# A nanobody interface on a DUF167 domain protein

The target was a DUF167 domain-containing protein from Pirellulaceae, possibly just one domain of it. The binding site spanned several strands, their neighbouring loops and one face of a helix near the C-terminus.

Target sequence: MIEVAVHAKPGASKNVVGGTHDGRLQVRVTAPADKGKANAAIRKVLGKALSIPPSSIELISGATSRQKRFAIDADAQTADRIQNELQRLMTSG

Starting nanobody (VHH): QVQLVESGGGVVQAGGSLRLSCAASGSISNIETMAWYRQAPGNVRRLVAAIYIVFNTINYEDSVRGRFTISRDNAENTVSLQMNSLKPEDTAIYYCNVSQLNPSTGIIVSSWGQGTQVTVSS

In silico complex, binder last:
Amino acid sequence: MIEVAVHAKPGASKNVVGGTHDGRLQVRVTAPADKGKANAAIRKVLGKALSIPPSSIELISGATSRQKRFAIDADAQTADRIQNELQRLMTSG
Amino acid sequence: QVQLVESGGGVVQAGGSLRLSCAASGSISNIETMAWYRQAPGNVRRLVAAIYIVFNTINYEDSVRGRFTISRDNAENTVSLQMNSLKPEDTAIYYCNVSQLNPSTGIIVSSWGQGTQVTVSS
């Protein structure tokens, strides 16, 4: 289990996972700031970026905030891969 | 690493009060949350109260709202829980929890205290 801090930007021109905002992974989605739509879109783009199914990603706090926390259900080997990919994504913005 | 030490637990009669304290030491940067959880016998550990530093908000479990007050002591890296109007149902081991952000990975890491027993007799 990994807990990831995300800075979300809904209503963006395109979907992008990468870069950092105040130590948080930046996630841009085209979906509007409607809480359900933006949160669902974030799970999808984050899952694609980390090569994991969106069903393994659960929003645990920040449903109405740009600062969101997600739990990722992963075994030890998958968790190590995800941590390395998060490091790469944080520096790509 | 953050080290957490709880104190203030004990035995009290229903309607009484206790104040729990949790001192944090060690690597105390990038704190996201300071919280109290509790675990009654045979049950899972559940959130009682939390200070979300980044959101500057406080949240309480519904059953303790209005009776318990979480606070953060200035400059001492201490989180406290004032527990008033205690009920037998509040009997549990109370755990201090601190979560911290790793700004290089965006991963949040939790630290836990050893727990302090609170027993409320009727």

Numbering runs sequentially along each chain, with no antibody scheme applied. All structures and all effects of mutations were computed, and none was measured.

At the start, the binder's CDR3 paired backbone to backbone with a target strand, Gly106 with Ala5 and Ile108 with Glu3. Between them, Ile107 rested against the target's Ile2, Gln83 and Leu86. In CDR1, Glu32 formed a salt bridge with the target's Arg24, and Thr33 hydrogen-bonded to its Arg69. CDR2 contributed Val54 and Phe55, both beside the target's Gln67.

## Position 106 and the contacts around the target's Arg24

The variant with lysine in place of Gly106 behaved, in the prediction, as a severely compromised binder relative to the starting design, which served as the current lead. Glycine had held its backbone against the target's Ala5, and with lysine no reliable complex emerged. A long, charged side chain probably could not fit so close to the target.

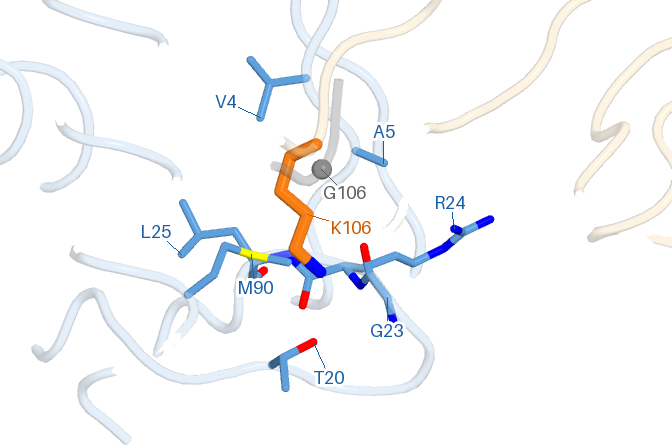
Lysine in place of Gly106, overlaid on the earlier pose near the target's Ala5, Arg24 and Met90, with the old residue gray, the new one orange and target residues blue. Here and below, any dashes link polar atoms that lie close in one sampled model; only those that persist from model to model count as bonds in the text.

Histidine in place of Val54 (CDR2), together with serine in place of Leu101 (CDR3), was a large loss for predicted binding. Valine had touched the target's Arg24 and Gln67, and leucine its Gly23 and Arg24. Both nonpolar contacts with the arginine were altered at once, and the resulting pose was too uncertain to blame either mutation.

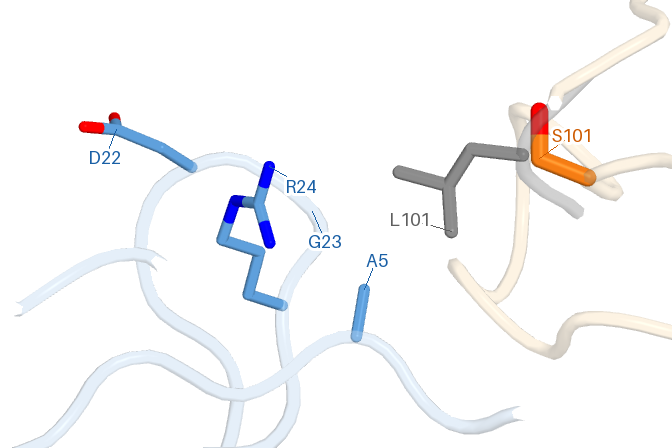
Serine in place of Leu101, with the target's Asp22, Gly23 and Arg24.

Predicted affinity fell sharply with arginine in place of Glu32 and serine in place of Gly106. No dependable pose remained. Reversing the charge at 32 would turn the salt bridge with the target's Arg24 into a repulsion, which is a plausible cause, although the serine beside the target's Ala5 may also have contributed.

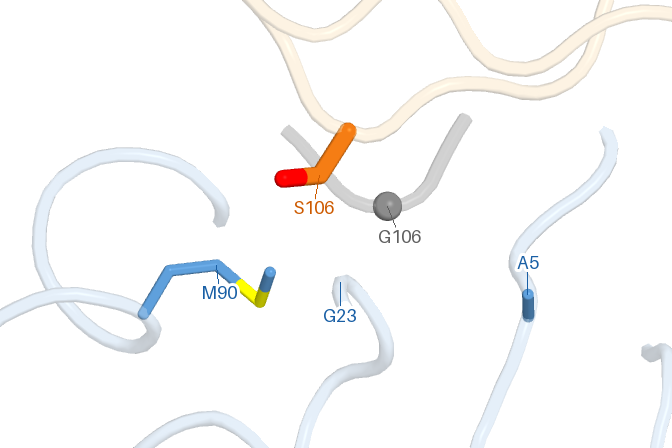
Serine in place of Gly106, overlaid on the earlier pose near the target's Ala5, Gly23 and Met90.

## CDR2 and the CDR3 strand

The variant with leucine in place of both Phe55 and Pro103 was predicted to bind as well as the current lead. Position 55 shifted from the target's Ser65 and Gln67 to its Ser61 and Gly62, while position 103, in CDR3, still only grazed its Gly23 and Met90. The binder's Thr33 lost its hydrogen bond to Arg69 and Ile108 its side-chain contact with Glu3, at no evident net cost.

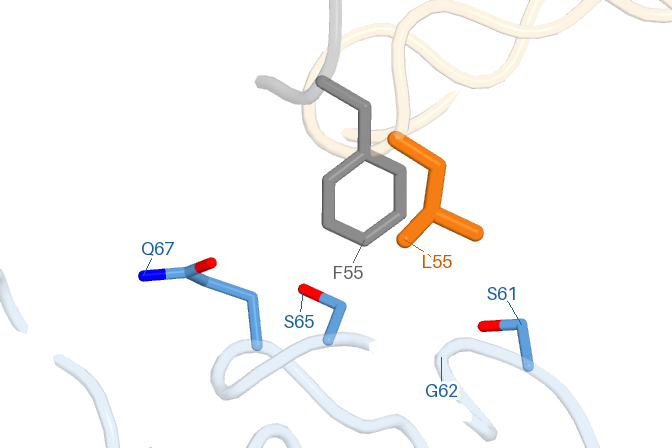
Leucine in place of Phe55, with the target's Ser61, Gly62, Ser65 and Gln67.

With valine in place of Phe55, the modelled variant behaved as an equivalent of the current lead. Valine kept the contacts with the target's Ser65 and Gln67, and the binder's Tyr52 came to rest against Ser61. This largely polar patch apparently had no need of an aromatic ring at 55.

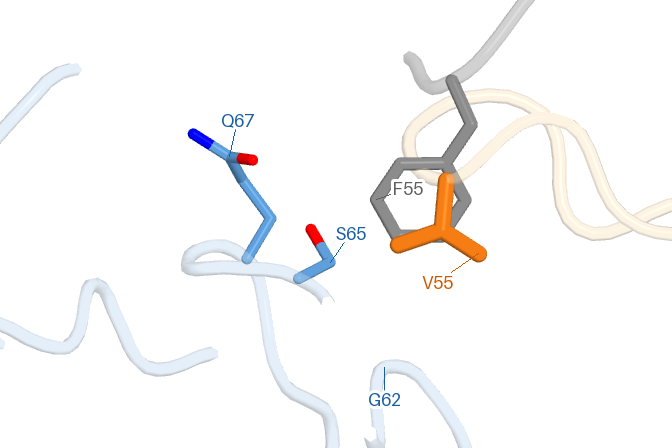
Valine in place of Phe55, with the target's Gly62, Ser65 and Gln67.

Tyrosine in place of Ile108 was neutral for predicted binding. It preserved the backbone hydrogen bond to the target's Glu3 and the contacts with Glu3, Ala5 and Arg69, and also reached Val4. Elsewhere the binder gained contacts with the target's Ser61 and Ala5 but lost some with Arg24 and Gly23. The ring seemed to cover the strand about as usefully as isoleucine had.

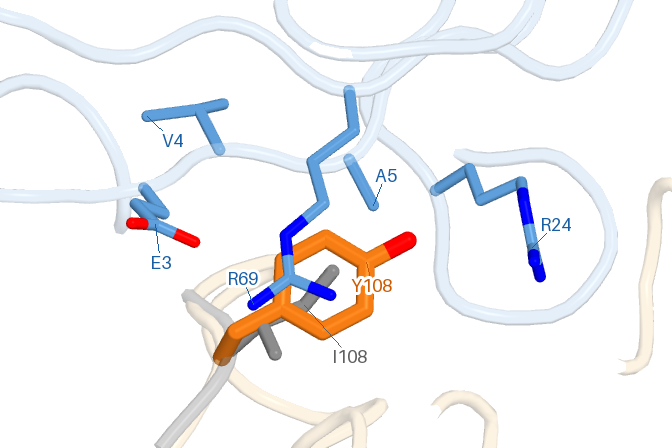
Tyrosine in place of Ile108, with the target's Glu3, Val4, Ala5 and Arg69.

Computed affinity was essentially unchanged with aspartate in place of Ser99 and isoleucine in place of Thr105, both in CDR3. Serine had only brushed the target's Arg69, whereas aspartate formed a salt bridge with it. That also put a negative charge near the target's Glu3, so attraction and repulsion may have cancelled. Isoleucine settled against Gln87, on the target helix that threonine had skimmed.

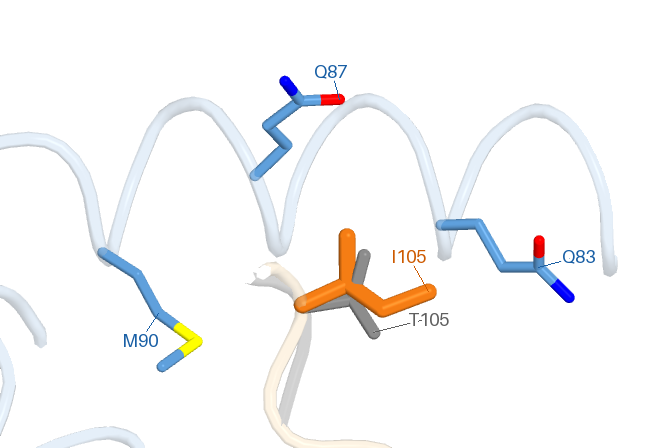
Isoleucine in place of Thr105, with the target's Gln83, Gln87 and Met90.

The variant with glutamine in place of Val54 was expected to be as good a binder as the current lead. Valine's contacts with the target's Arg24 and Gln67 disappeared, and glutamine found no stable partner. Those contacts therefore looked dispensable, shifting some suspicion for the earlier histidine and serine pair toward position 101.

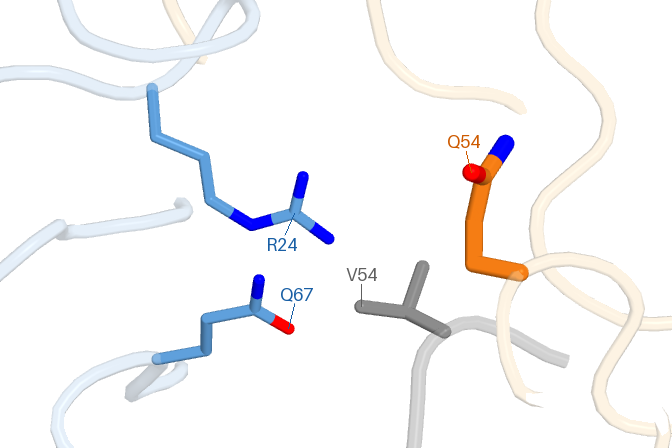
Glutamine in place of Val54, with the target's Arg24 and Gln67.

## Around the target's Glu3 and Arg69

The variant carrying serine in place of Ile108 behaved computationally as a badly compromised binder. Isoleucine had lain across the target's Glu3, Ala5 and Arg69, and serine gave no trustworthy pose. Serine can make the same backbone hydrogen bond, and tyrosine had been tolerated, so the missing ingredient was probably bulk to cover the strand and shield that bond from water.

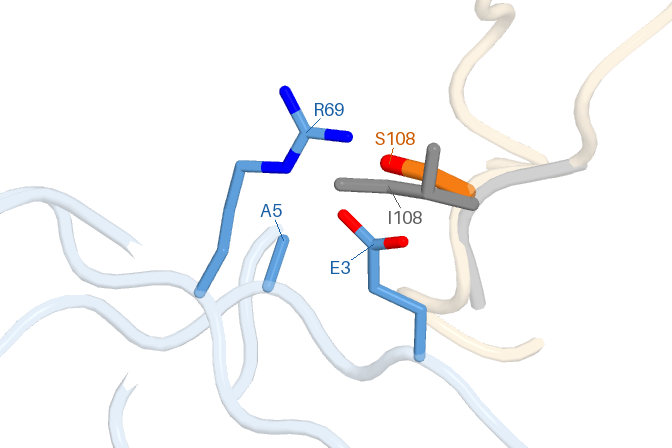
Serine in place of Ile108, overlaid on the earlier pose near the target's Glu3, Ala5 and Arg69.

Valine in place of both Thr33 and Ser99 was a major loss for modelled binding. Threonine had hydrogen-bonded to the target's Arg69, with serine close by, and the variant could not be placed with confidence. Removing both hydroxyls may have left the arginine without polar partners. The Thr33 bond had lapsed harmlessly in an earlier variant, so its loss alone was an incomplete explanation.

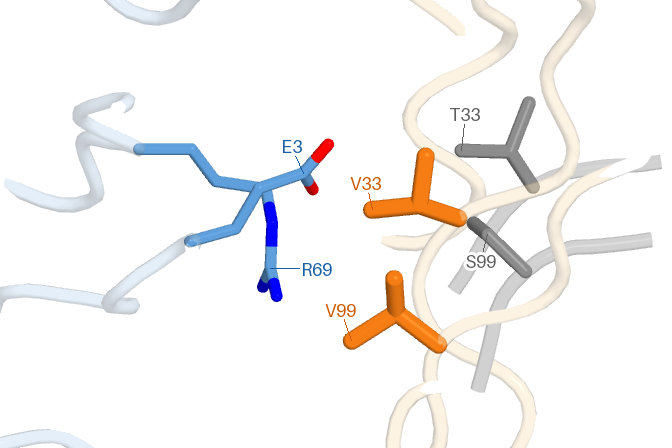
Valine in place of Thr33 and Ser99, with the target's Glu3 and Arg69.

Predicted affinity dropped steeply with alanine in place of Gly106 and proline in place of Ile107. These positions had supplied the backbone bond to the target's Ala5 and the contacts with its Ile2, Gln83 and Leu86, and no convincing complex survived. Proline was the likelier culprit, since it restricts the backbone and suits paired strands poorly, but this variant could not separate the two.

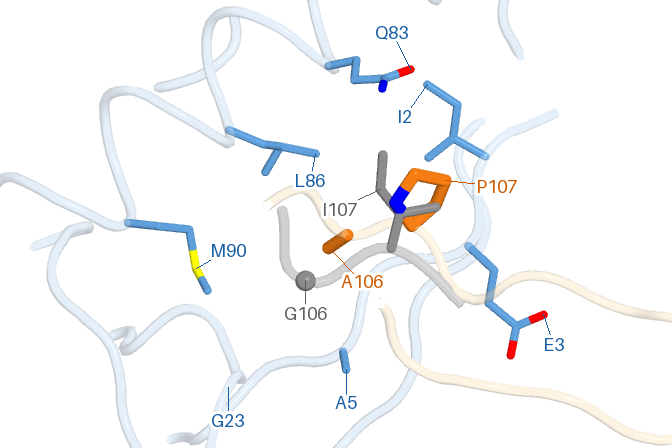
Alanine in place of Gly106 and proline in place of Ile107, overlaid on the earlier pose near the target's Ile2, Ala5, Gln83 and Leu86.

## The CDR3 tip and its flanks

The variant with serine in place of Thr33 and lysine in place of Pro103 was predicted to be a better binder than the current lead, and replaced it. Serine kept the hydrogen bond to the target's Arg69. Where proline had hardly met the target, lysine lay against its Asp22 and Gly23 and formed a salt bridge with the aspartate. CDR2 also gained contacts with the target's Ser61 and Lys68, while the binder's Leu101 left Gly23. The charge pairing was an appealing explanation, though neither mutation was tested alone.

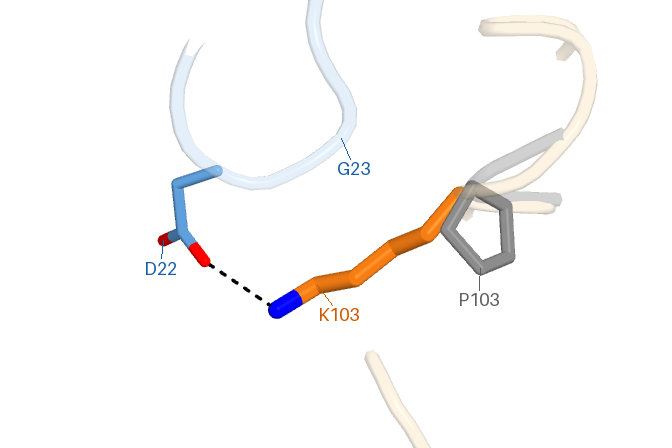
Lysine in place of Pro103, with the target's Asp22 and Gly23.

With phenylalanine in place of Leu101 and arginine in place of Ile108, the next variant behaved as a much weaker binder in the prediction. Leucine had been touching the target's Ala5 and Arg24, and isoleucine its Glu3, Ala5 and Arg69. No reliable pose was found. The new arginine might have been repelled by Arg69, or the ring might have crowded position 101.

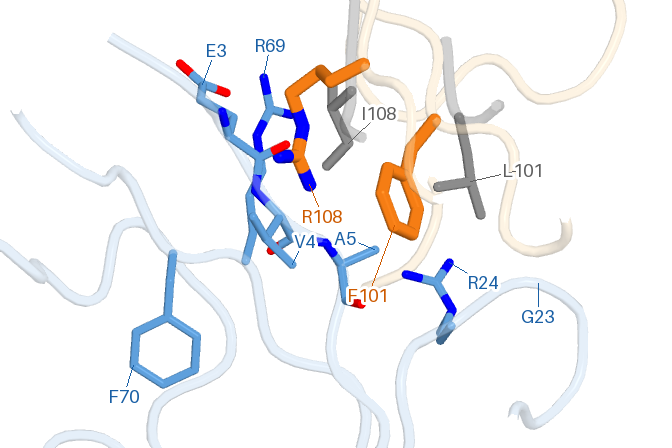
Phenylalanine in place of Leu101 and arginine in place of Ile108, overlaid on the earlier pose near the target's Glu3, Ala5, Arg24 and Arg69.

Alanine in place of Gly106, this time alone, was a gain for predicted binding and joined the current lead. The backbone bond to the target's Ala5 persisted, and the added methyl group nestled against its Arg24, Leu25 and Met90. The binder's Leu101 also regained contact with Gly23. This suggested a small cavity with room for a methyl but not a lysine, and strengthened the case against proline at 107.

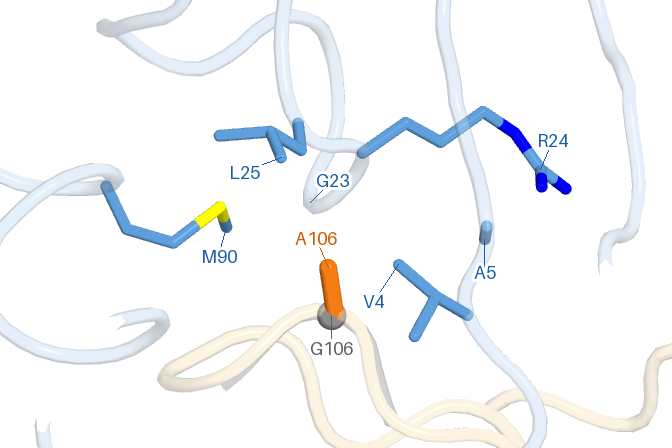
Alanine in place of Gly106, with the target's Ala5, Arg24, Leu25 and Met90.

Modelled affinity held steady with proline in place of Lys103 and glutamate in place of Ser104. Restoring proline removed the salt bridge to the target's Asp22, and glutamate, like serine, stayed at the fringe of its Gln87 and Met90. The contacts did not explain why losing the bridge cost nothing, and the result cautioned against crediting lysine alone for the earlier gain. The lead kept Lys103.

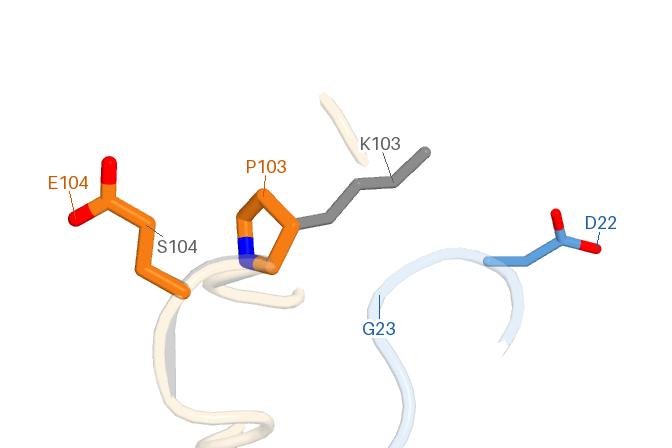
Proline in place of Lys103 and glutamate in place of Ser104, with the target's Asp22 and Gly23.

The variant with leucine in place of Ser104 was computed to be on a par with the current lead. Leucine also made only glancing contact with the target's Gln87 and Met90. Position 104 probably faced mostly solvent, which would explain its tolerance of polar, charged and nonpolar residues.

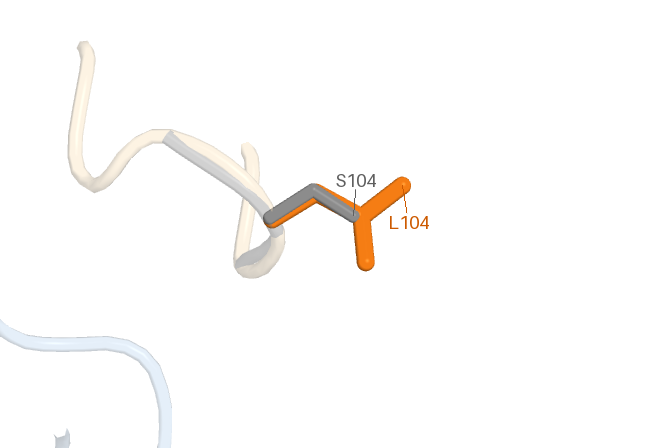
Leucine in place of Ser104, with no target residue near enough to be drawn.

## Positions 55, 101 and 108

The variant combining valine in place of Phe55 with asparagine in place of Leu101 behaved as an improved binder in the prediction, and became the current lead. Asparagine traded leucine's contacts with the target's Gly23 and Arg24 for a hydrogen bond to the Gly23 backbone. Valine largely withdrew from the target's Ser61, Gly62 and Gln67. The binder's Tyr52 reached Ile60 and its Ala106 leaned on Ala5, while Val54 left Arg24.

Valine at 55 had been neutral alone, albeit in the starting background, so asparagine was the likelier source of the gain. Its amide could satisfy an exposed loop backbone that the shorter serine may have been unable to reach.

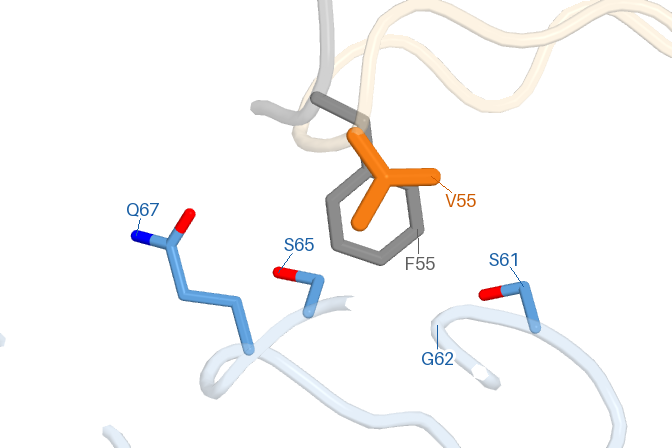
Valine in place of Phe55, with the target's Ser61, Gly62, Ser65 and Gln67.

Glutamate in place of Asn101, with phenylalanine in place of Ile108, was a heavy loss for predicted binding. The hydrogen bond to the target's Gly23 and the coverage of its Glu3, Val4, Ala5 and Arg69 gave way to an unresolved pose. Because tyrosine had been accepted at 108, glutamate was the stronger suspect: it lacks asparagine's side-chain hydrogen-bond donor and would bring negative charge toward the target's Asp22.

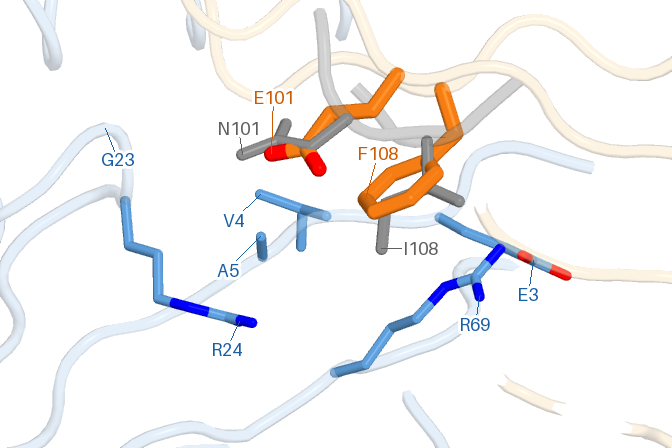
Glutamate in place of Asn101 and phenylalanine in place of Ile108, with the target's Glu3, Ala5, Gly23 and Arg69.

## What the predictions favor on this target

The best design carried Ser33, Val55, Asn101, Lys103 and Ala106. It had a confidently modelled interface and was predicted to bind far better than the starting nanobody.

Final sequence: QVQLVESGGGVVQAGGSLRLSCAASGSISNIESMAWYRQAPGNVRRLVAAIYIVVNTINYEDSVRGRFTISRDNAENTVSLQMNSLKPEDTAIYYCNVSQNNKSTAIIVSSWGQGTQVTVSS

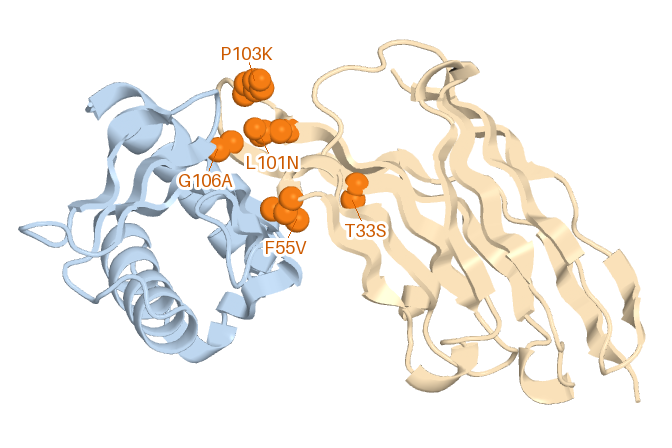
The whole final complex, with the target pale blue, the binder pale orange and side chains that differ from the start as orange spheres.

The predictions favor a CDR3 that pairs with the target's strand at Glu3 and Ala5, with alanine at 106, isoleucine at 107 against the helix, and a substantial, largely nonpolar residue such as isoleucine or tyrosine at 108.

Around that core, they favor polar partners: Glu32 for the target's Arg24, small hydroxyl residues at 33 and 99 for its Arg69, and asparagine at 101 for its Gly23 backbone. Lysine at 103 complements the target's Asp22 but appears optional. All of these preferences rest on combined mutations. Positions 54, 55, 104 and 105 look more forgiving.

The clearest things to avoid are lysine at 106 and serine at 108. Paired mutations also argue, less firmly, against proline at 107, arginine at 32 or 108, glutamate at 101, and removing both hydroxyls beside the target's Arg69.